The starting design is a nanobody (VHH) against DoxX from Priestia, and it has no reliably predicted position on that target. All structures and binding outcomes here are computed predictions, and none comes from an assay.

Target sequence: MKYGEREFTLQLRNRINKIEQELRDVTMKLEQIYTPLFQKQNLDLFVKFEVTNGDHFDEGYESVVIIFINDDIEGDMLDFYNVVVWKCSRTFLGIPLSKKIFGSKVIGELVGESLSDIKVELETHLDDFLELPD

Starting binder: DVQLVESGGGLVQPGGSLRLSCAASGFTSSINIMGWFRQAPGKEREFIGAIYTKIEFTFYAVSEKGRFTISRDNSKNTLYLQMNSLRPEDTAVYYCAAGPGYRRGDDLFDYWGQGTLVTVSS

Here is the predicted structure of the unmutated complex.
Amino acid sequence: MKYGEREFTLQLRNRINKIEQELRDVTMKLEQIYTPLFQKQNLDLFVKFEVTNGDHFDEGYESVVIIFINDDIEGDMLDFYNVVVWKCSRTFLGIPLSKKIFGSKVIGELVGESLSDIKVELETHLDDFLELPD
Amino acid sequence: DVQLVESGGGLVQPGGSLRLSCAASGFTSSINIMGWFRQAPGKEREFIGAIYTKIEFTFYAVSEKGRFTISRDNSKNTLYLQMNSLRPEDTAVYYCAAGPGYRRGDDLFDYWGQGTLVTVSS
Repeated sequence: MKYGEREFTLQLRNRINKIEQELRDVTMKLEQIYTPLFQKQNLDLFVKFEVTNGDHFDEGYESVVIIFINDDIEGDMLDFYNVVVWKCSRTFLGIPLSKKIFGSKVIGELVGESLSDIKVELETHLDDFLELPD
Repeated sequence: DVQLVESGGGLVQPGGSLRLSCAASGFTSSINIMGWFRQAPGKEREFIGAIYTKIEFTFYAVSEKGRFTISRDNSKNTLYLQMNSLRPEDTAVYYCAAGPGYRRGDDLFDYWGQGTLVTVSS
């Protein structure tokens, strides 16, 4: 769901904070549960929730769930998967910008899925990877 | 379009150090991940590590931990790879890569440099 600057309210901030906190807890649990299963296949698993410093409504703010899977023996990246939770970016004519220019706008985007749907998506991704041949 | 140019490669003795640079230009606002890869002769391209540019989250291939460090100069859109305690096995062409980084199931890296050769003499 996308939000313009006029919609950057306290209510939206509180909603974002709640989702972020719950996803931080979910990612910690998933990493704990799945790490031993991946280790049995000589795979390194990382499931992290990361945020930028700064305010939720600042241009460049992002919160993201990251899954990173390496081959334990050679360290090769086998998979890199992420879910953006909340992201503020500056746009002009639909083009992302890193600097403010006249006529550009800050747009916030909140993940469209429910927390339960995100958890299922992450679990399905991890389960599917573990079931892949070699 | 984004262009990536690596520099800093060359000949170095075993045990030495080398710092590679990757300058990004063009529409860099779409870049959310930058990383380093290498390819030795006759081998597949190997991941070294990457950084999520906005959250400054850095991650590495396990085999390279402790010897290689990725950093970024935000003011110059420049990615660095500091390589210490170099070995003949580190001889390879080193590639910088960049991309959107946040898409499920999509390629993380859309843009690649031409590479810079690092030779560790033995």

Residues are numbered sequentially along each chain, not by an antibody scheme.

## Candidate 1

Leu108Asp and Phe109Arg replace two hydrophobic CDR3 residues, neither with a known partner, with charged ones. The candidate performs about as well in silico as the starting design, which remains the incumbent. Its placement is still uncertain, so contacts offer no explanation.

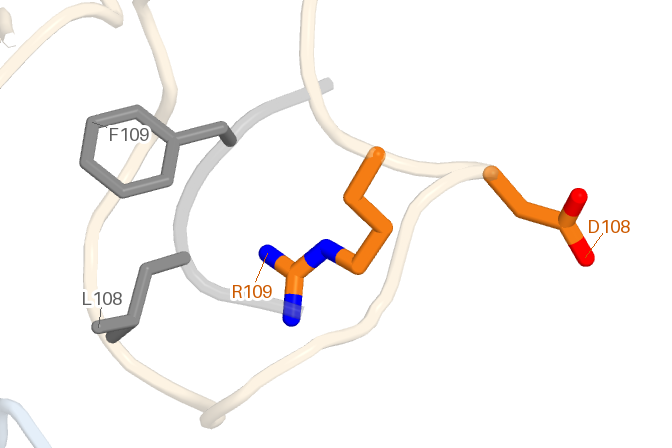
Leu108Asp and Phe109Arg, with the old binder laid onto the new pose, old side chains gray and new ones orange; target residues, blue elsewhere, are too distant to draw. Throughout, dashed lines are the polar contacts of just the one model drawn; the text goes by what most predictions agree on, which may be fewer bonds.

## Candidate 2

Tyr102Glu puts an acid in CDR3 in place of a ring whose contacts cannot be assigned. The computed result is a tie, and the change is dropped. No dependable binding mode emerges.

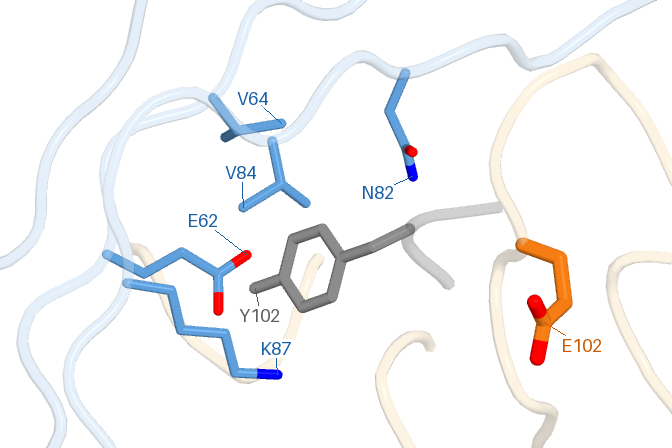
Tyr102Glu with target Glu62, Val64, Asn82, Val84 and Lys87.

## Candidate 3

Tyr52Met in CDR2 and Arg104Thr in CDR3 alter two residues with no established contacts. The pair roughly matches the incumbent in silico and is not kept. Met52 rests against target Ile66 and Phe80, while Thr104 finds no consistent partner. That packing brings no evident net benefit.

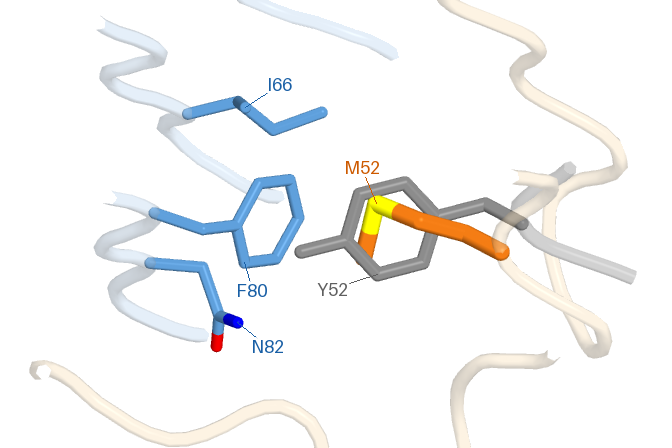
Tyr52Met with target Ile66, Phe80 and Asn82.

## Candidate 4

Ser29Gly in CDR1 accompanies Phe59Ile in CDR2, and neither old residue has a defined place on the target. Predicted performance is essentially unchanged, so the incumbent stays. The binder's position remains too uncertain to interpret.

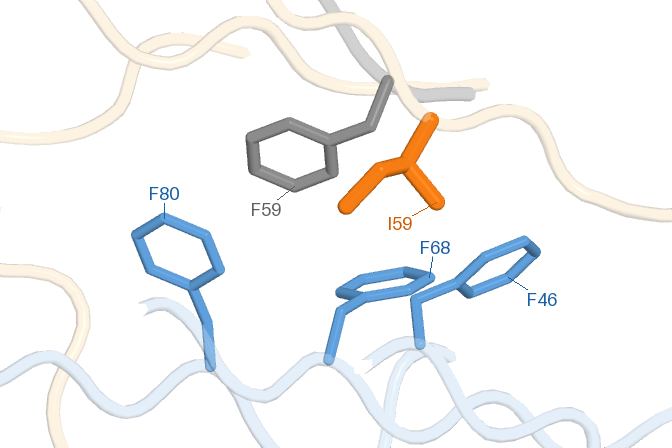
Phe59Ile with target Phe46, Phe68 and Phe80.

## Candidate 5

Lys54Asn exchanges a long, charged CDR2 side chain with unresolved contacts for a short amide. This candidate outperforms the incumbent in silico and replaces it. The binder now has a credible pose, with Asn54 lying against target Glu62 and hydrogen bonding to it. The compact amide may fit here better than flexible lysine, despite the nearby negative charge.

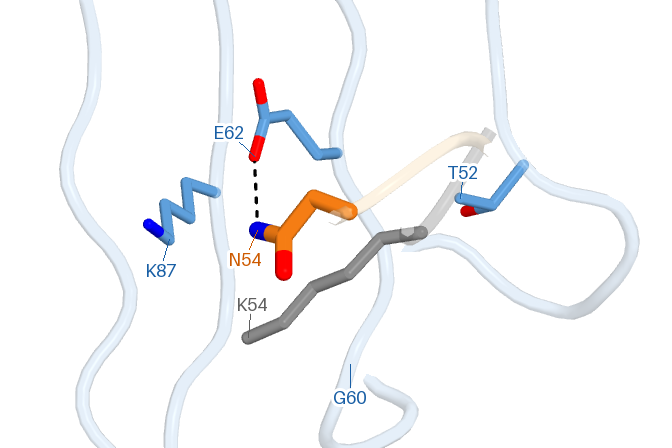
Lys54Asn with target Thr52, Gly60, Glu62 and Lys87.

## Candidate 6

Ile33Met lengthens a CDR1 side chain that leans on target Phe80. It comes out level in silico, and isoleucine stays. Methionine reaches the same ring, which suggests that either hydrophobic residue serves. Binder Asn54 loses its packing against target Glu62, and binder Gly105 its backbone hydrogen bond to Phe80, at little apparent cost.

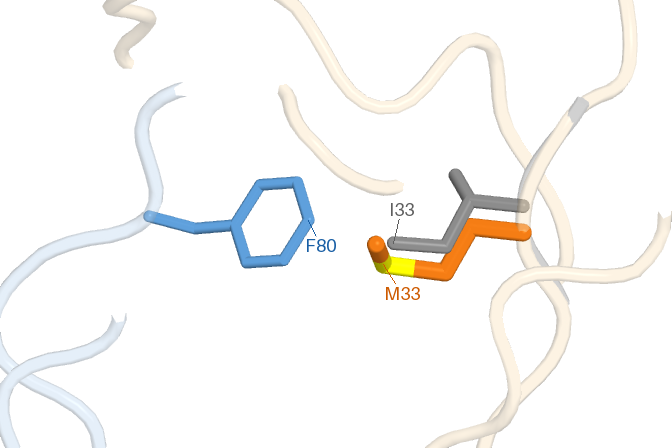
Ile33Met with target Phe80.

## Candidate 7

Phe59Tyr adds a hydroxyl to the CDR2 ring that sits against target Phe68 and Phe80. The candidate underperforms in silico by a wide margin and is discarded. The binder can no longer be placed reliably. Plausibly, this greasy patch has no room or no hydrogen-bonding partner for the hydroxyl.

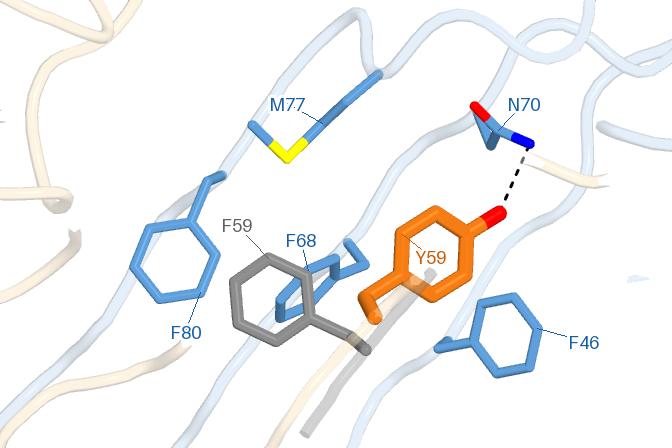
Phe59Tyr with target Phe46, Phe68, Asn70, Met77 and Phe80.

## Candidate 8

Ile55Val trims a CDR2 residue touching target Glu50, Thr52 and Glu62, while Tyr102Arg replaces a ring that only grazes target Asn82. Together they greatly outperform the incumbent in silico, and both carry forward.

Val55 nestles against target Glu50, Val51 and Val64. Arg102 forms a salt bridge with target Asp79 and hydrogen bonds through its backbone to Asn82, including a backbone-to-backbone link. Binder Ser29 and Asn32 also gain hydrogen bonds to target Lys87. Anchoring CDR3 to the target strand probably helps, though this candidate cannot separate the two changes.

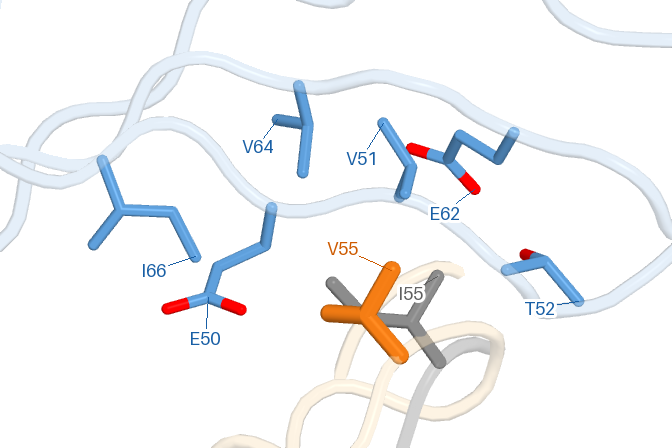
Ile55Val with target Glu50, Val51, Thr52, Glu62 and Val64.

## Candidate 9

Arg102Ile puts a branched hydrophobic residue where arginine bonds with target Asp79 and Asn82. In silico it underperforms heavily, so arginine is retained. Ile102 merely brushes Asn82, without the salt bridge or backbone bonds. This lone change shows that position 102 matters to the prediction, probably through those polar links.

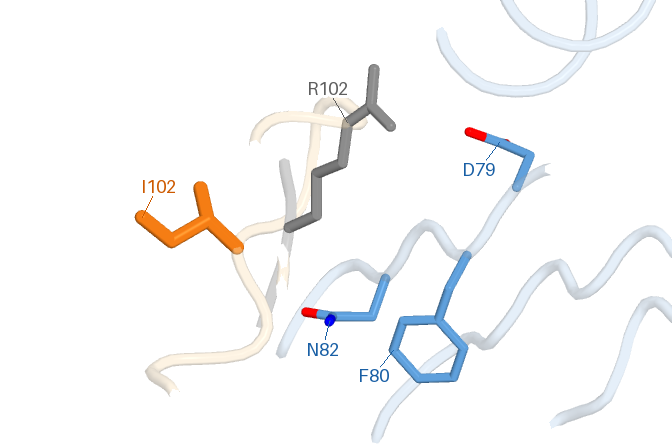
Arg102Ile with target Asp79, Phe80 and Asn82.

## Candidate 10

Ser29Met replaces a serine that hydrogen bonds to target Lys87 and Leu97, and Arg102Trp replaces the partner of target Asp79 and Asn82. The result falls far below the incumbent in silico and is set aside. The pose shifts, Met29 has no lasting contact, and Trp102 hardly reaches Asn82. Lost polar anchoring in either loop could be responsible.

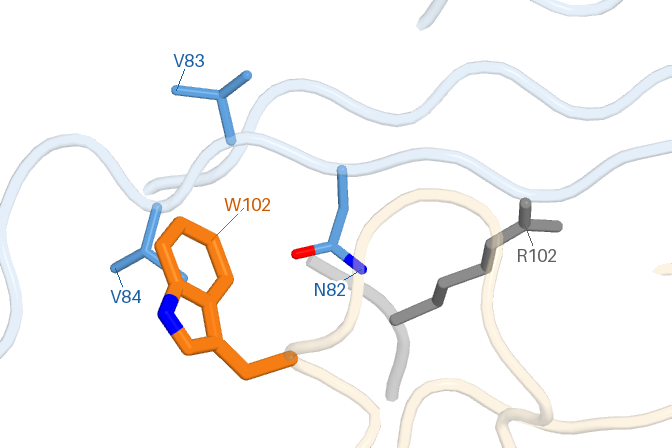
Arg102Trp with target Asn82, Val83 and Val84, the old binder laid onto the new pose.

## Candidate 11

Ser30Asp alters a CDR1 residue with no regular partner, and Arg102Lys swaps the cation at target Asp79 and Asn82. The candidate underperforms in silico, and neither change is adopted. Lys102 keeps the backbone bonds to Asn82 but lacks the salt bridge, while Asp30 just skims target Lys87. Positive charge alone seems insufficient at 102, although Asp30 may share the blame.

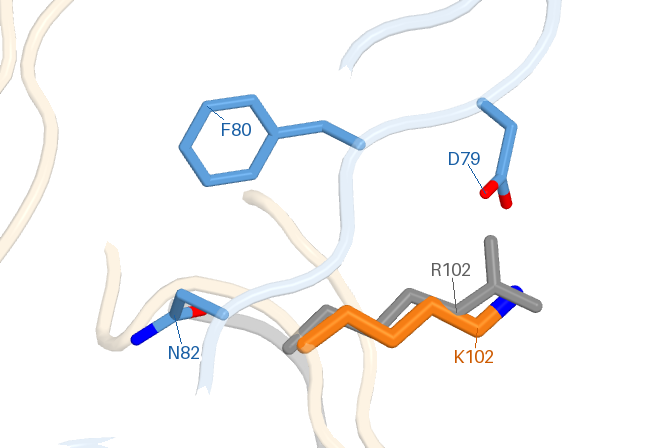
Arg102Lys with target Asp79, Phe80 and Asn82.

## Candidate 12

Phe59Leu replaces the ring against target Phe68, Met77 and Phe80, and Arg102Ser shortens the residue bonded to target Asp79 and Asn82. The candidate is on a par in silico with the incumbent, which stays.

Leu59 contacts target Phe46 and Phe68. Ser102 hydrogen bonds to target Asp79, pairs backbones with Phe80 and rests on Tyr81. A small polar residue can apparently stand in for arginine when it engages both the acid and the strand, at least alongside Leu59.

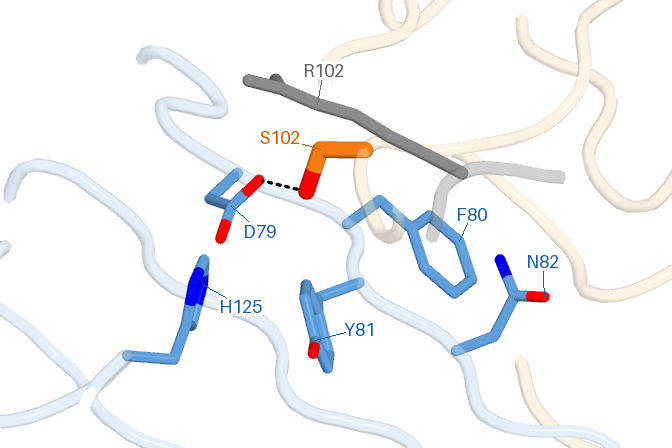
Arg102Ser with target Asp79, Phe80, Tyr81, Asn82 and His125.

## Candidate 13

Asn54Ile changes a residue hydrogen bonded to target Thr52 and Glu62, and Arg102Tyr returns the original ring to the position engaging target Asp79 and Asn82. This combination underperforms sharply in silico and is dropped. Ile54 still touches Glu62 but makes neither hydrogen bond, and Tyr102 has only glancing contact with Asn82. Either loss could contribute.

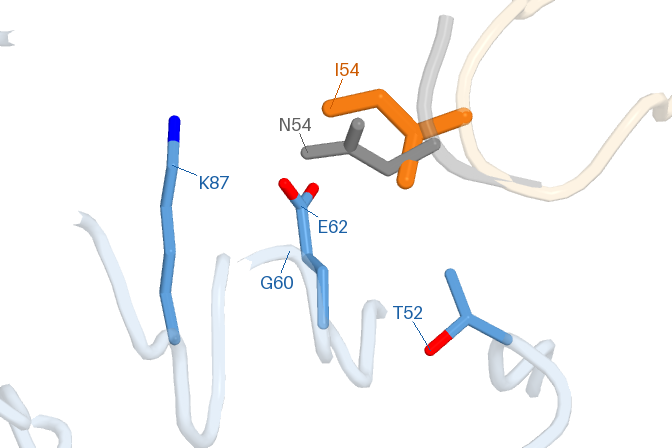
Asn54Ile with target Thr52, Gly60, Glu62 and Lys87.

## Candidate 14

Asn32Thr alters a CDR1 residue hydrogen bonded to target Lys87, and Thr53Val a CDR2 residue with no stable target contact. The pair outperforms in silico, making this the new incumbent.

Thr32 only grazes target Asn82, and Val53 still has no partner. Binder Phe57 gains packing against target Glu50, and binder Tyr60 a backbone hydrogen bond to target Asn70, but other contacts disappear. The contacts do not clearly explain the gain, and neither change can be credited alone.

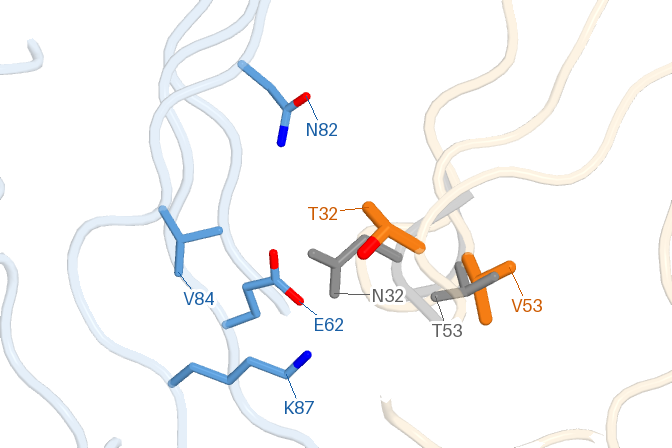
Asn32Thr and Thr53Val with target Glu62, Asn82, Val84 and Lys87.

## Candidate 15

Val55Tyr enlarges the residue against target Glu50, Val51 and Val64. Arg103Pro replaces a CDR3 arginine that lies across target Tyr81 and Val83 and forms salt bridges with Glu113 and Glu121. The candidate severely underperforms in silico and is rejected. No trustworthy pose remains. Crowding at 55, lost charge pairing and proline's constraint on the loop are all possible causes.

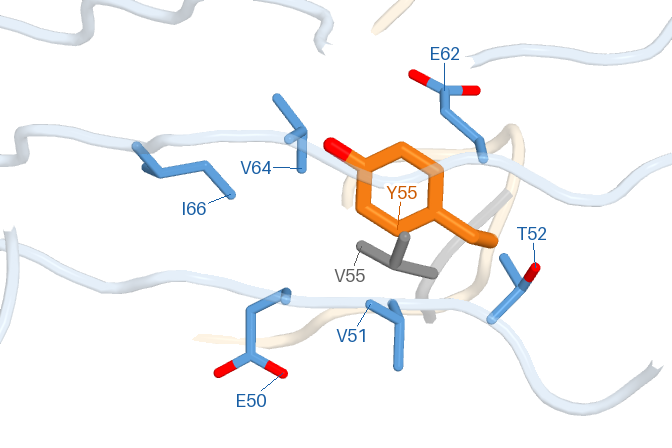
Val55Tyr with target Glu50, Val51, Thr52, Glu62 and Val64.

## Candidate 16

Ile33Thr makes the residue against target Phe80 smaller and more polar, while Gly101Ser adds a side chain where CDR3 lightly meets target Asn82. The incumbent outperforms this candidate in silico and is kept. Thr33 scarcely reaches Phe80. Ser101 hydrogen bonds to Asn82, but binder Tyr52 loses its own bond there, and binder Arg102 and Arg104 lose salt bridges to target Asp79 and Glu113, respectively. The new bond probably fails to repay these losses.

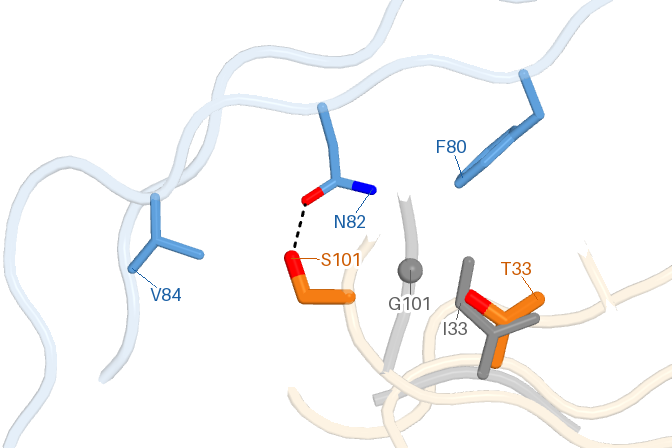
Gly101Ser and Ile33Thr with target Phe80, Asn82 and Val84.

## The resulting design

The best design is candidate 14, which carries Asn32Thr, Thr53Val, Lys54Asn, Ile55Val and Tyr102Arg. It far outperforms the start in silico, and its interface is predicted with confidence.

Final binder: DVQLVESGGGLVQPGGSLRLSCAASGFTSSITIMGWFRQAPGKEREFIGAIYVNVEFTFYAVSEKGRFTISRDNSKNTLYLQMNSLRPEDTAVYYCAAGPGRRRGDDLFDYWGQGTLVTVSS

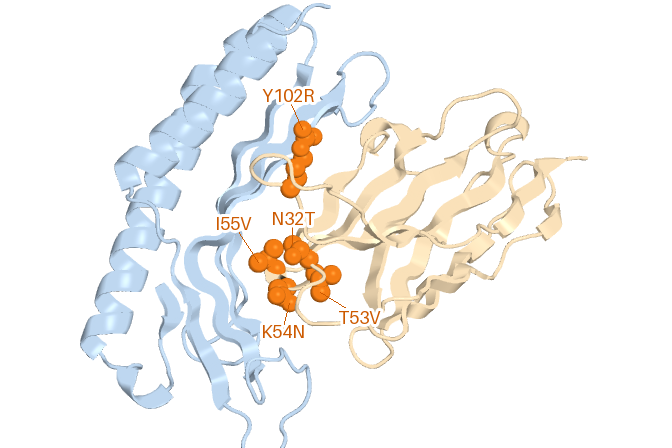
The whole final complex, with the target pale blue, the binder pale orange and side chains that differ from the start as orange spheres.

## What the target favors

The predictions favor hydrophobic cover over the target's strands. Binder Ile33, Tyr52, Phe59 and Leu108 gather around target Phe80, while binder Val55 and Phe57 extend the cover to target Val64 and Ile66. Methionine is tolerated at 33, as is leucine at 59 when paired with Ser102.

Polar anchors surround this patch. Binder position 54 favors a short amide that bonds to target Glu62. Position 102 favors a residue that engages both target Asp79 and the adjoining strand's backbone, as arginine does and serine can. Binder Arg103 and Arg104 supply positive charge for target Glu113 and Glu121, and binder Ser29 holds target Lys87 through its backbone.

The predictions disfavor tyrosine at 59, lysine at 54 and isoleucine at 102. With less certainty, because the changes come in pairs, they also argue against aromatic residues or lysine at 102, a hydrophobic residue at 54, a polar one at 33, bulk at 55 and proline at 103.